A phenylalanine sits amid glutamates and an aspartate on a helical face of a HEPN domain-containing protein from Deinococcus. With a nearby tryptophan, it forms a greasy patch on an otherwise acidic surface, and the binder here is a nanobody modelled against that patch.

Target sequence: MTPFEKARISLQAALQLLKASPSAQAHNQVVHHLHDAHDLIRPETKSGSTGQPFEPLKPKLLSFSQYQRHATEARDHTQEALDELEFMLEEGISAEWVNSIADSIHEAYEKL

Starting nanobody: EVQLVESGGGLVQAGGSLRLSCVASGILLEGRLLAWYRQPPGNERDWVATIYYDKLHYADSVKGRFTVSRDNAKNTLYLQMNSLEPEDTATYYCWDFQSRIWGQGTLVTVSS

Co-folded model of the target and the binder:
Amino acid sequence: MTPFEKARISLQAALQLLKASPSAQAHNQVVHHLHDAHDLIRPETKSGSTGQPFEPLKPKLLSFSQYQRHATEARDHTQEALDELEFMLEEGISAEWVNSIADSIHEAYEKL
Amino acid sequence: EVQLVESGGGLVQAGGSLRLSCVASGILLEGRLLAWYRQPPGNERDWVATIYYDKLHYADSVKGRFTVSRDNAKNTLYLQMNSLEPEDTATYYCWDFQSRIWGQGTLVTVSS
Repeated sequence: MTPFEKARISLQAALQLLKASPSAQAHNQVVHHLHDAHDLIRPETKSGSTGQPFEPLKPKLLSFSQYQRHATEARDHTQEALDELEFMLEEGISAEWVNSIADSIHEAYEKL
Repeated sequence: EVQLVESGGGLVQAGGSLRLSCVASGILLEGRLLAWYRQPPGNERDWVATIYYDKLHYADSVKGRFTVSRDNAKNTLYLQMNSLEPEDTATYYCWDFQSRIWGQGTLVTVSS
């Protein structure tokens, strides 16, 4: 299974948790799934300014109230990442596509 | 019933420009992953461009010359094609990822 196929599985898991009732355990799991998906795909990203892969997502302190407040936004960004990843898997891989997917994962992660 | 109808194709000289339209009915295009494809005579369909929210992607062969856009009020997807080359001669199709529906196509012929 390729890193992109593994990332798809992680994004699907995050999305299912974000659609369910919020819980502190779900919050923890979503953050881990998003981090894992980002780590799996970022080696293929390419920064426009440096030409290097994107940096890893930074560790964050979890606030359940922030999760409850922003879960819908995080869900939307996660869906965007998943849709683009699935389309890219059908049509072929490019750094521009992987960058866009990584950005959507980062946006979802930042909301949590 | 979902329908996509392309228009705007025609005969144009090399170096010229055309704007293709794809009008949708039965679905709202806002928030959907939408793409343009083209099928050169005697060849398979090739991906050209994708729009998803504010994210735009292009095949290498058309970057800098083509621009995809969407007008949500008119429920219409556009492809602005500039600096046309004979190699751009093809039937152009719009496509909606979610419904998997294709339009009937519009022919673009670029003459030298």

None of these nanobodies has been made or assayed, so every structure and outcome is computed. Numbering runs sequentially along each chain and follows no antibody scheme.

The target's patch consists of Phe87 and Trp97, and its acidic neighbours include Glu80, Asp83, Glu84, Glu86, Glu90, Glu91 and Glu96. Each mutant carries one change to the nanobody and is compared with the reference, the best design so far.

What does K55Q do in CDR2?

Prediction: a large loss. The nanobody's Lys55 forms a salt bridge with the target's Glu84 and hydrogen bonds with its Ser100 and Ser104. With glutamine, no reliable binding pose emerges. Glutamine can still donate hydrogen bonds, but it is shorter and uncharged, which suggests that lysine's reach and charge matter here.

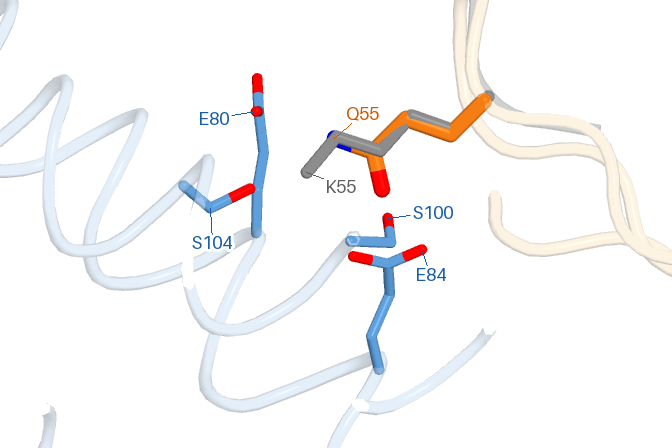
K55Q, laid onto the earlier design's pose near Glu80, Glu84, Ser100 and Ser104, with the old side chain gray, the new one orange and target residues blue. Each close-up shows one of several predicted models, with close polar atoms joined by dashes; the text goes by what most predictions agree on, which may be fewer bonds.

How does L33F fare in CDR1?

Prediction: the mutant is superior by the score and becomes the reference. Leu33 rests against the target's Asp83 and Phe87. Phenylalanine keeps both and also reaches the target's Trp97, while the nanobody's Lys55 picks up a salt bridge to Glu80. The larger, flat ring probably fills the space beside the aromatic patch better.

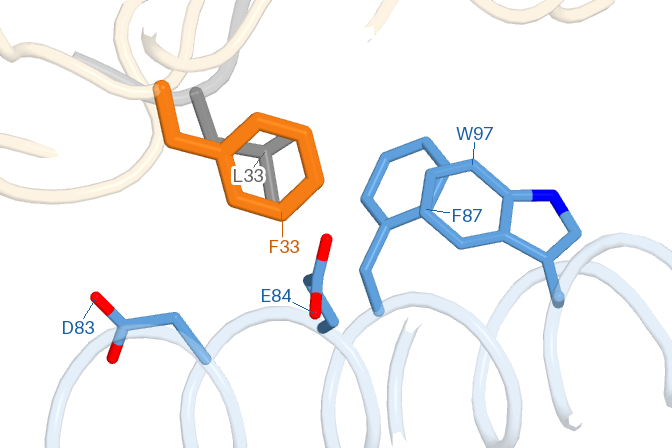
L33F with the target's Asp83, Glu84, Phe87 and Trp97.

What follows from R100Y in CDR3?

Prediction: a steep loss. The nanobody's Arg100 pairs with the target's Glu90, whereas tyrosine finds no lasting partner. Elsewhere in CDR3, Trp95 comes off the target's Phe87 and Phe97 comes off Asp83. This wider disturbance of the loop may matter more than the missing salt bridge.

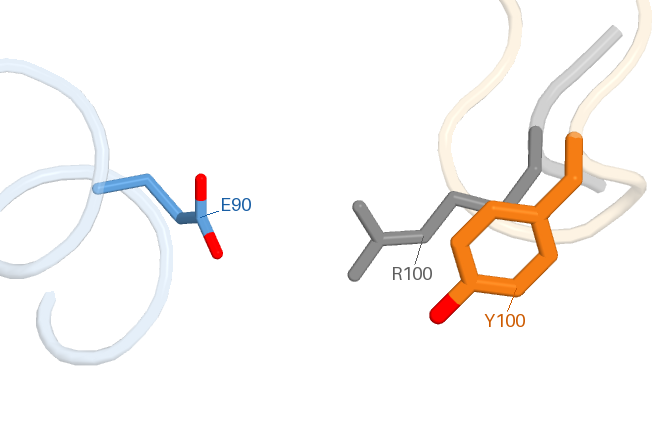
R100Y with the target's Glu90.

What about Y52H in CDR2?

Prediction: far inferior by the score. Tyr52 lies against the target's Glu80 and Asp83 and hydrogen bonds to Asp83. Histidine preserves the packing but loses the bond, probably because it cannot reach as far as the tyrosine hydroxyl. The nanobody's Asp60 also ends up near the target's Glu96, bringing like charges together.

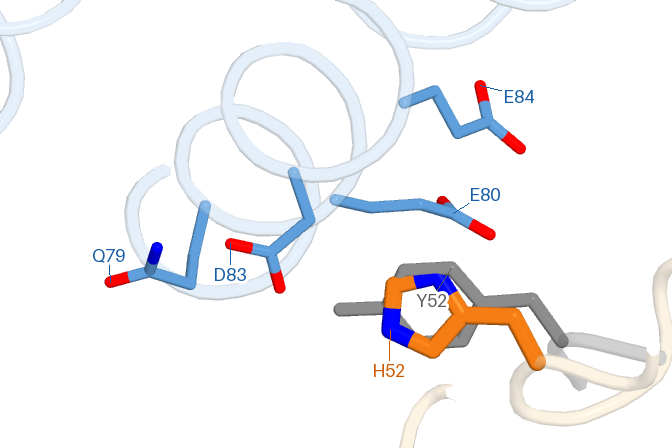
Y52H with the target's Gln79, Glu80, Asp83 and Glu84.

How does F97K compare in CDR3?

Prediction: a loss. The nanobody's Phe97 presses on the target's Asp83 and Phe87. Lysine forms salt bridges with Asp83 and Glu86, and the nanobody's Phe33 gains contact with Glu84, but position 97 no longer touches Phe87. Even on this acidic surface, new charge pairs apparently do not repay the lost aromatic packing.

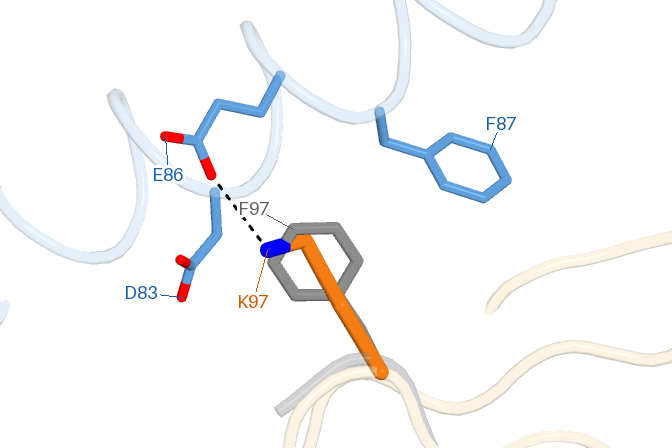
F97K with the target's Asp83, Glu86 and Phe87.

What happens with H57L in CDR2?

Prediction: the mutant falls far below the reference. His57 hydrogen bonds to the target's Glu96 and packs against Glu96 and Trp97. The leucine version has no dependable pose to inspect. Leucine offers neither a flat ring nor a hydrogen-bonding group, and a spot between an acid and a tryptophan may call for both.

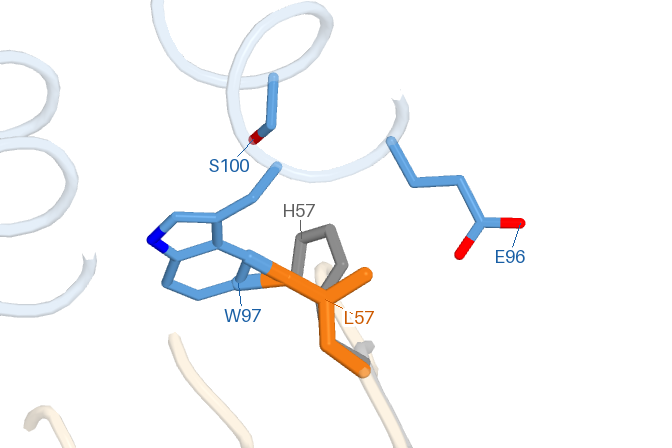
H57L with the target's Glu96, Trp97 and Ser100.

Where does F97L leave the design?

Prediction: much inferior by the score. Leucine stays against the target's Asp83 but gives up Phe87, and the nanobody's Phe33 again picks up Glu84. Being hydrophobic seems insufficient for reaching Phe87 from here. Leucine also lacks lysine's salt bridges, which may explain its larger drop.

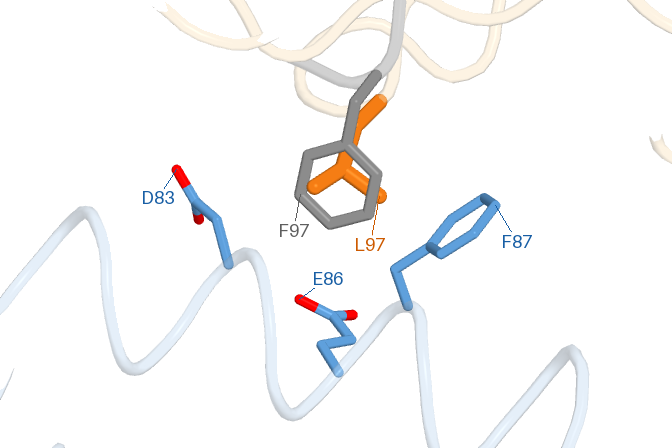
F97L with the target's Asp83, Glu86 and Phe87.

What is the effect of R100H?

Prediction: essentially a tie, so the reference stays. The salt bridge to the target's Glu90 disappears, and histidine makes no stable contact in its place. Unlike tyrosine, however, it leaves the other CDR3 contacts intact. The bridge therefore looks dispensable, provided the rest of the loop stays seated.

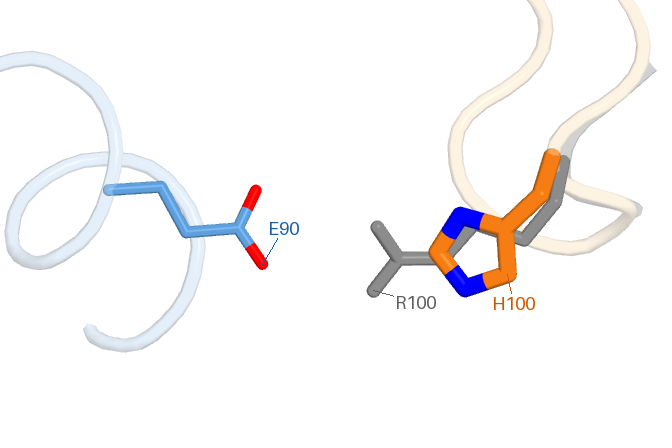
R100H with the target's Glu90.

How does H57F turn out?

Prediction: a heavy loss. Phenylalanine packs against the target's Glu96, Trp97 and Ser100 but cannot keep histidine's hydrogen bond to Glu96. The nanobody's Thr50 also loses touch with Phe87, while its Phe33 gains Glu84. Taken with the leucine result, this suggests that position 57 needs a polar group as well as packing.

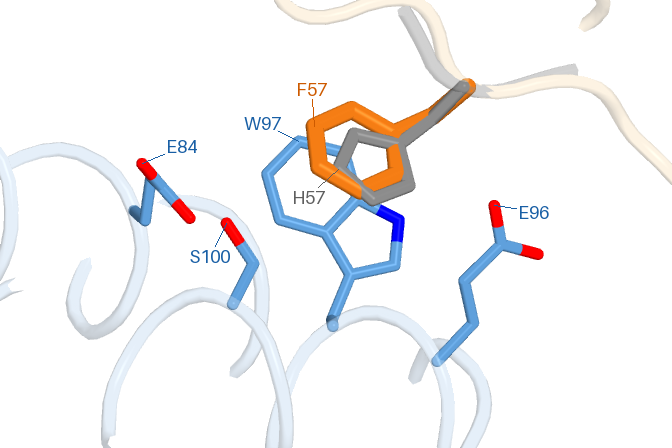
H57F with the target's Glu84, Glu96, Trp97 and Ser100.

What does Y53F bring to CDR2?

Prediction: no appreciable difference, and the change is not kept. Both rings lean on the target's Glu80. The hydroxyl of Tyr53 makes no hydrogen bond to the target, which probably explains why removing it matters so little.

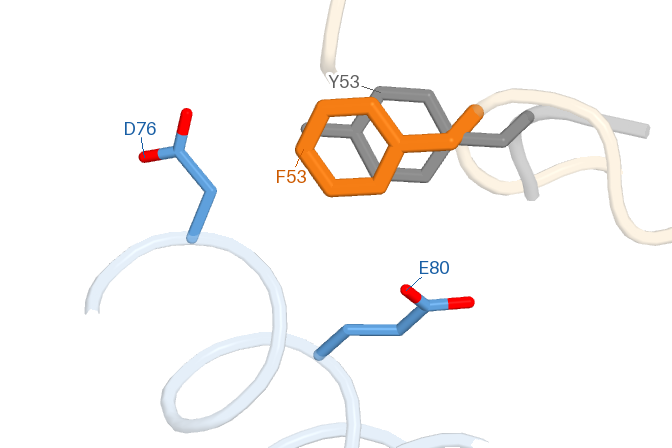
Y53F with the target's Asp76 and Glu80.

And Y52E?

Prediction: far inferior to the reference by the score. Glutamate still touches the target's Glu80 and Asp83, but the hydrogen bond to Asp83 gives way to a close approach of negative charges. The nanobody's Lys55 loses its bridge to Glu80, and its Phe97 leaves Asp83. Repulsion likely compounds the loss of the bond that histidine also failed to make.

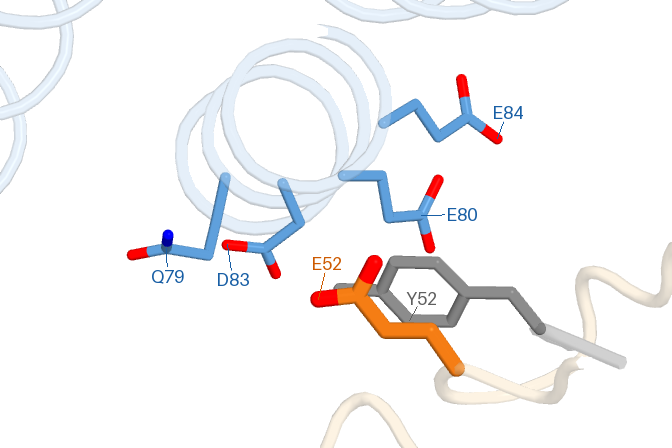
Y52E with the target's Gln79, Glu80, Asp83 and Glu84.

What comes of T50I in CDR2?

Prediction: a gain, making the reference L33F+T50I. Threonine and isoleucine both contact the target's Phe87 and Trp97, but isoleucine replaces a hydroxyl with more hydrocarbon, plausibly a better match for those rings.

Neighbouring nanobody residues adjust too. Phe33 now touches the target's Glu84, and His57 leaves Glu96 to hydrogen bond with Glu84. The design improves even though its framework Asp46 comes close to the like-charged Glu91 of the target.

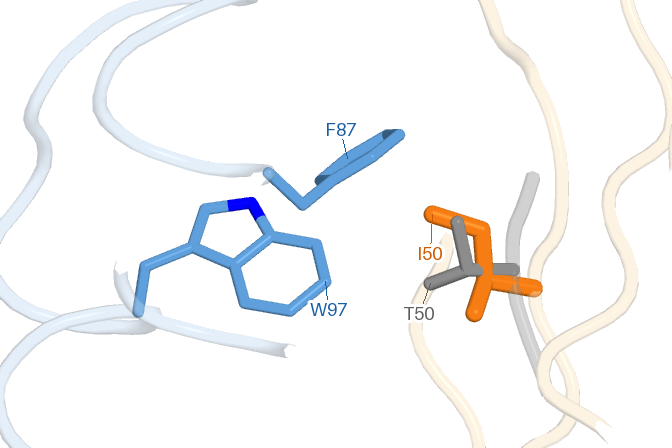
T50I with the target's Phe87 and Trp97.

How does F33Y perform?

Prediction: a large loss. In the reference, Phe33 is tucked against the target's Asp83, Glu84 and Phe87. Adding just a hydroxyl leaves the complex without a trustworthy pose. There may be no room for the extra oxygen, or burying it may be costly, but no contacts are available to settle this.

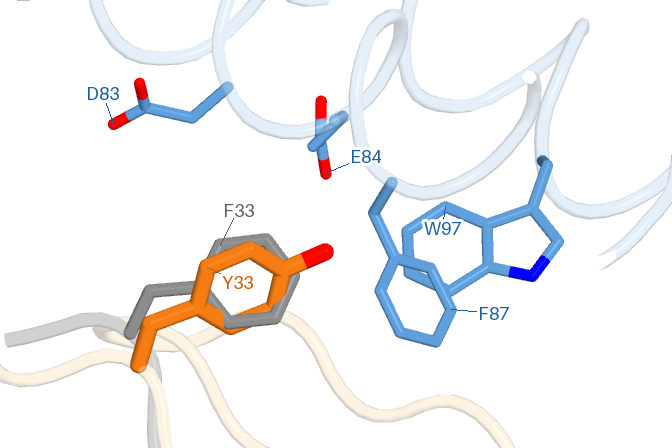
F33Y with the target's Asp83, Glu84, Phe87 and Trp97.

What does Y53N do?

Prediction: superior by the score, so the reference becomes L33F+T50I+Y53N. Where tyrosine merely leans on the target's Glu80, asparagine hydrogen bonds to it. A short amide seems to suit this carboxylate better than either aromatic ring does.

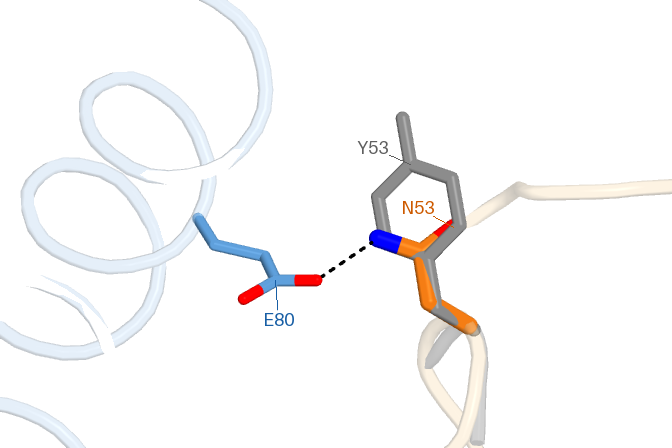
Y53N with the target's Glu80.

What happens with I50S?

Prediction: inferior by the score. Isoleucine contacts both of the target's aromatic rings, whereas serine only grazes Trp97. The nanobody's Phe33 gains Trp97, its His57 switches from Glu84 back to Glu96, and its Trp47 and Asp46 draw away from Glu91. Small, polar serine probably leaves the patch underfilled.

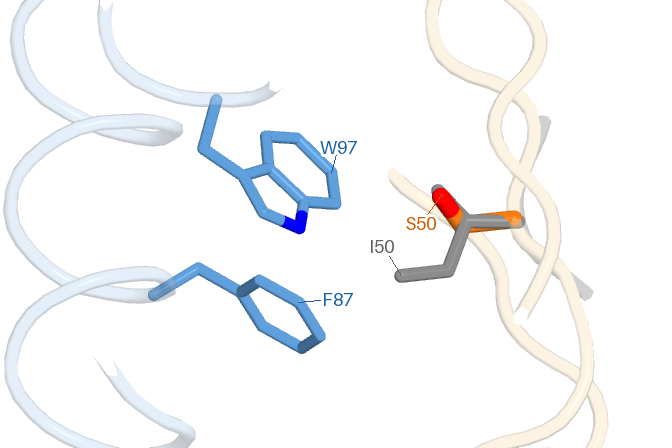
I50S with the target's Phe87 and Trp97.

How does F33V compare?

Prediction: a sharp loss. Phenylalanine's packing on the target's Asp83, Glu84 and Phe87 gives way to a model with no convincing pose. Valine may simply be too short. With leucine workable and tyrosine poorly tolerated, position 33 appears to want a sizeable, wholly nonpolar side chain.

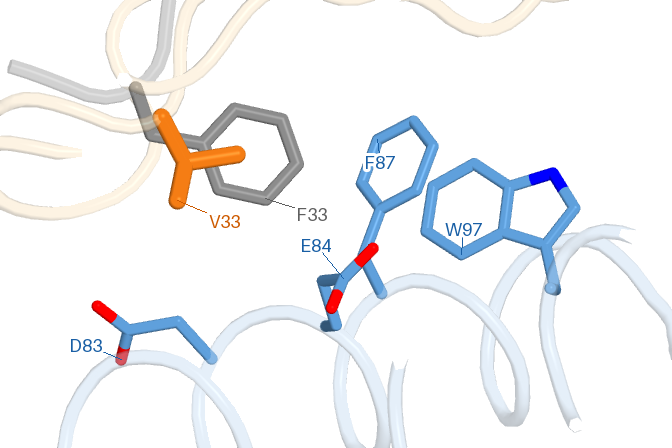
F33V with the target's Asp83, Glu84, Phe87 and Trp97.

Where does I50Y land?

Prediction: far below the reference. Tyrosine keeps the target's Phe87 and Trp97 and adds packing and a hydrogen bond with Glu84. The nanobody's Lys55 bridges to Glu80, while its Trp47 and Asp46 move off Glu91. These contacts do not account for so large a drop, though the bulky ring may crowd the interface.

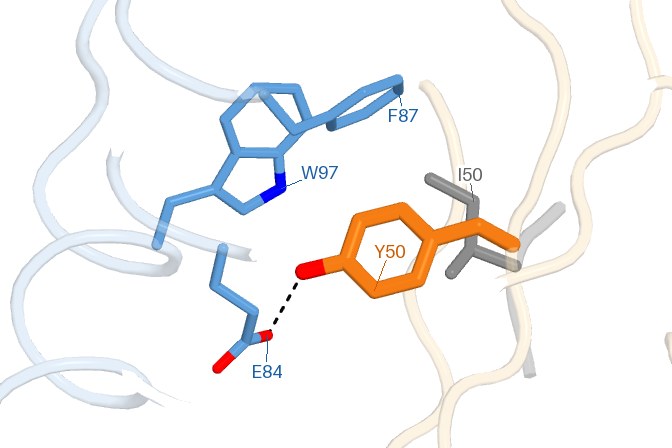
I50Y with the target's Glu84, Phe87 and Trp97.

What is the result of F97H?

Prediction: a loss. Histidine retains the target's Asp83 but not Phe87, and a new salt bridge from the nanobody's Lys55 to Glu80 does not rescue the design. Lysine, leucine and histidine all forfeit Phe87, pointing to that contact as phenylalanine's main contribution.

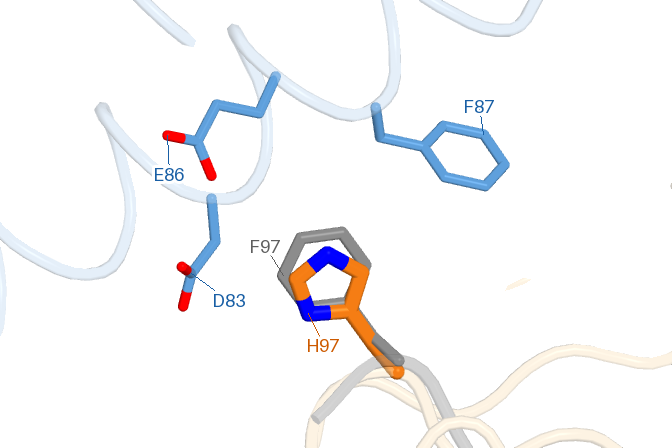
F97H with the target's Asp83, Glu86 and Phe87.

The best design overall is L33F+T50I+Y53N. It is far superior to the starting nanobody by the score, and its interface is predicted with confidence.

Final nanobody: EVQLVESGGGLVQAGGSLRLSCVASGILLEGRFLAWYRQPPGNERDWVAIIYNDKLHYADSVKGRFTVSRDNAKNTLYLQMNSLEPEDTATYYCWDFQSRIWGQGTLVTVSS

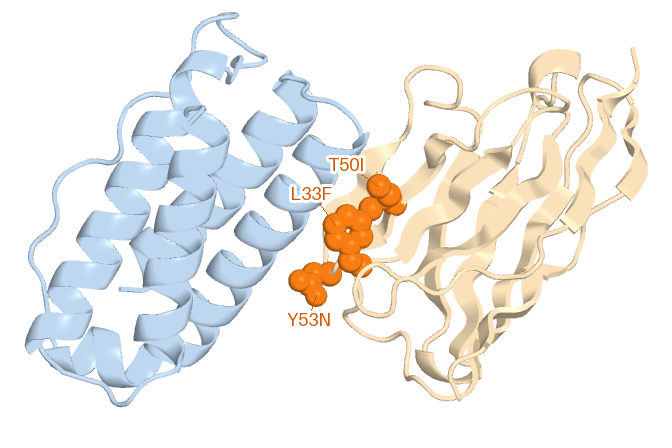
The whole final complex, with the target pale blue, the nanobody pale orange and the side chains that differ from the start as orange spheres.

For this target, the predictions favor close nonpolar packing on Phe87 and Trp97. On the nanobody, that means phenylalanine at positions 33 and 97 and a medium-sized isoleucine at 50, alongside Trp47 and Trp95, which were never varied.

Around that core, they favor well-placed polar partners for the target's acids: Tyr52 for Asp83, Asn53 for Glu80, and Lys55 and His57 for Glu84, with Lys55 also reaching the target's serines. The framework's Tyr37 and Lys63 meet Glu91 and Glu96, though their importance is untested. The nanobody's Arg100 pairs with Glu90, but histidine serves about as well there.

The predictions argue against removing the charge at 55 or the hydrogen bonding at 52 and 57, and against placing an acid beside the target's Asp83. They also disfavor shrinking positions 33 and 50, or putting tyrosine at 33, 50 or 100. Extra salt bridges are a poor trade when they cost contact with the target's Phe87.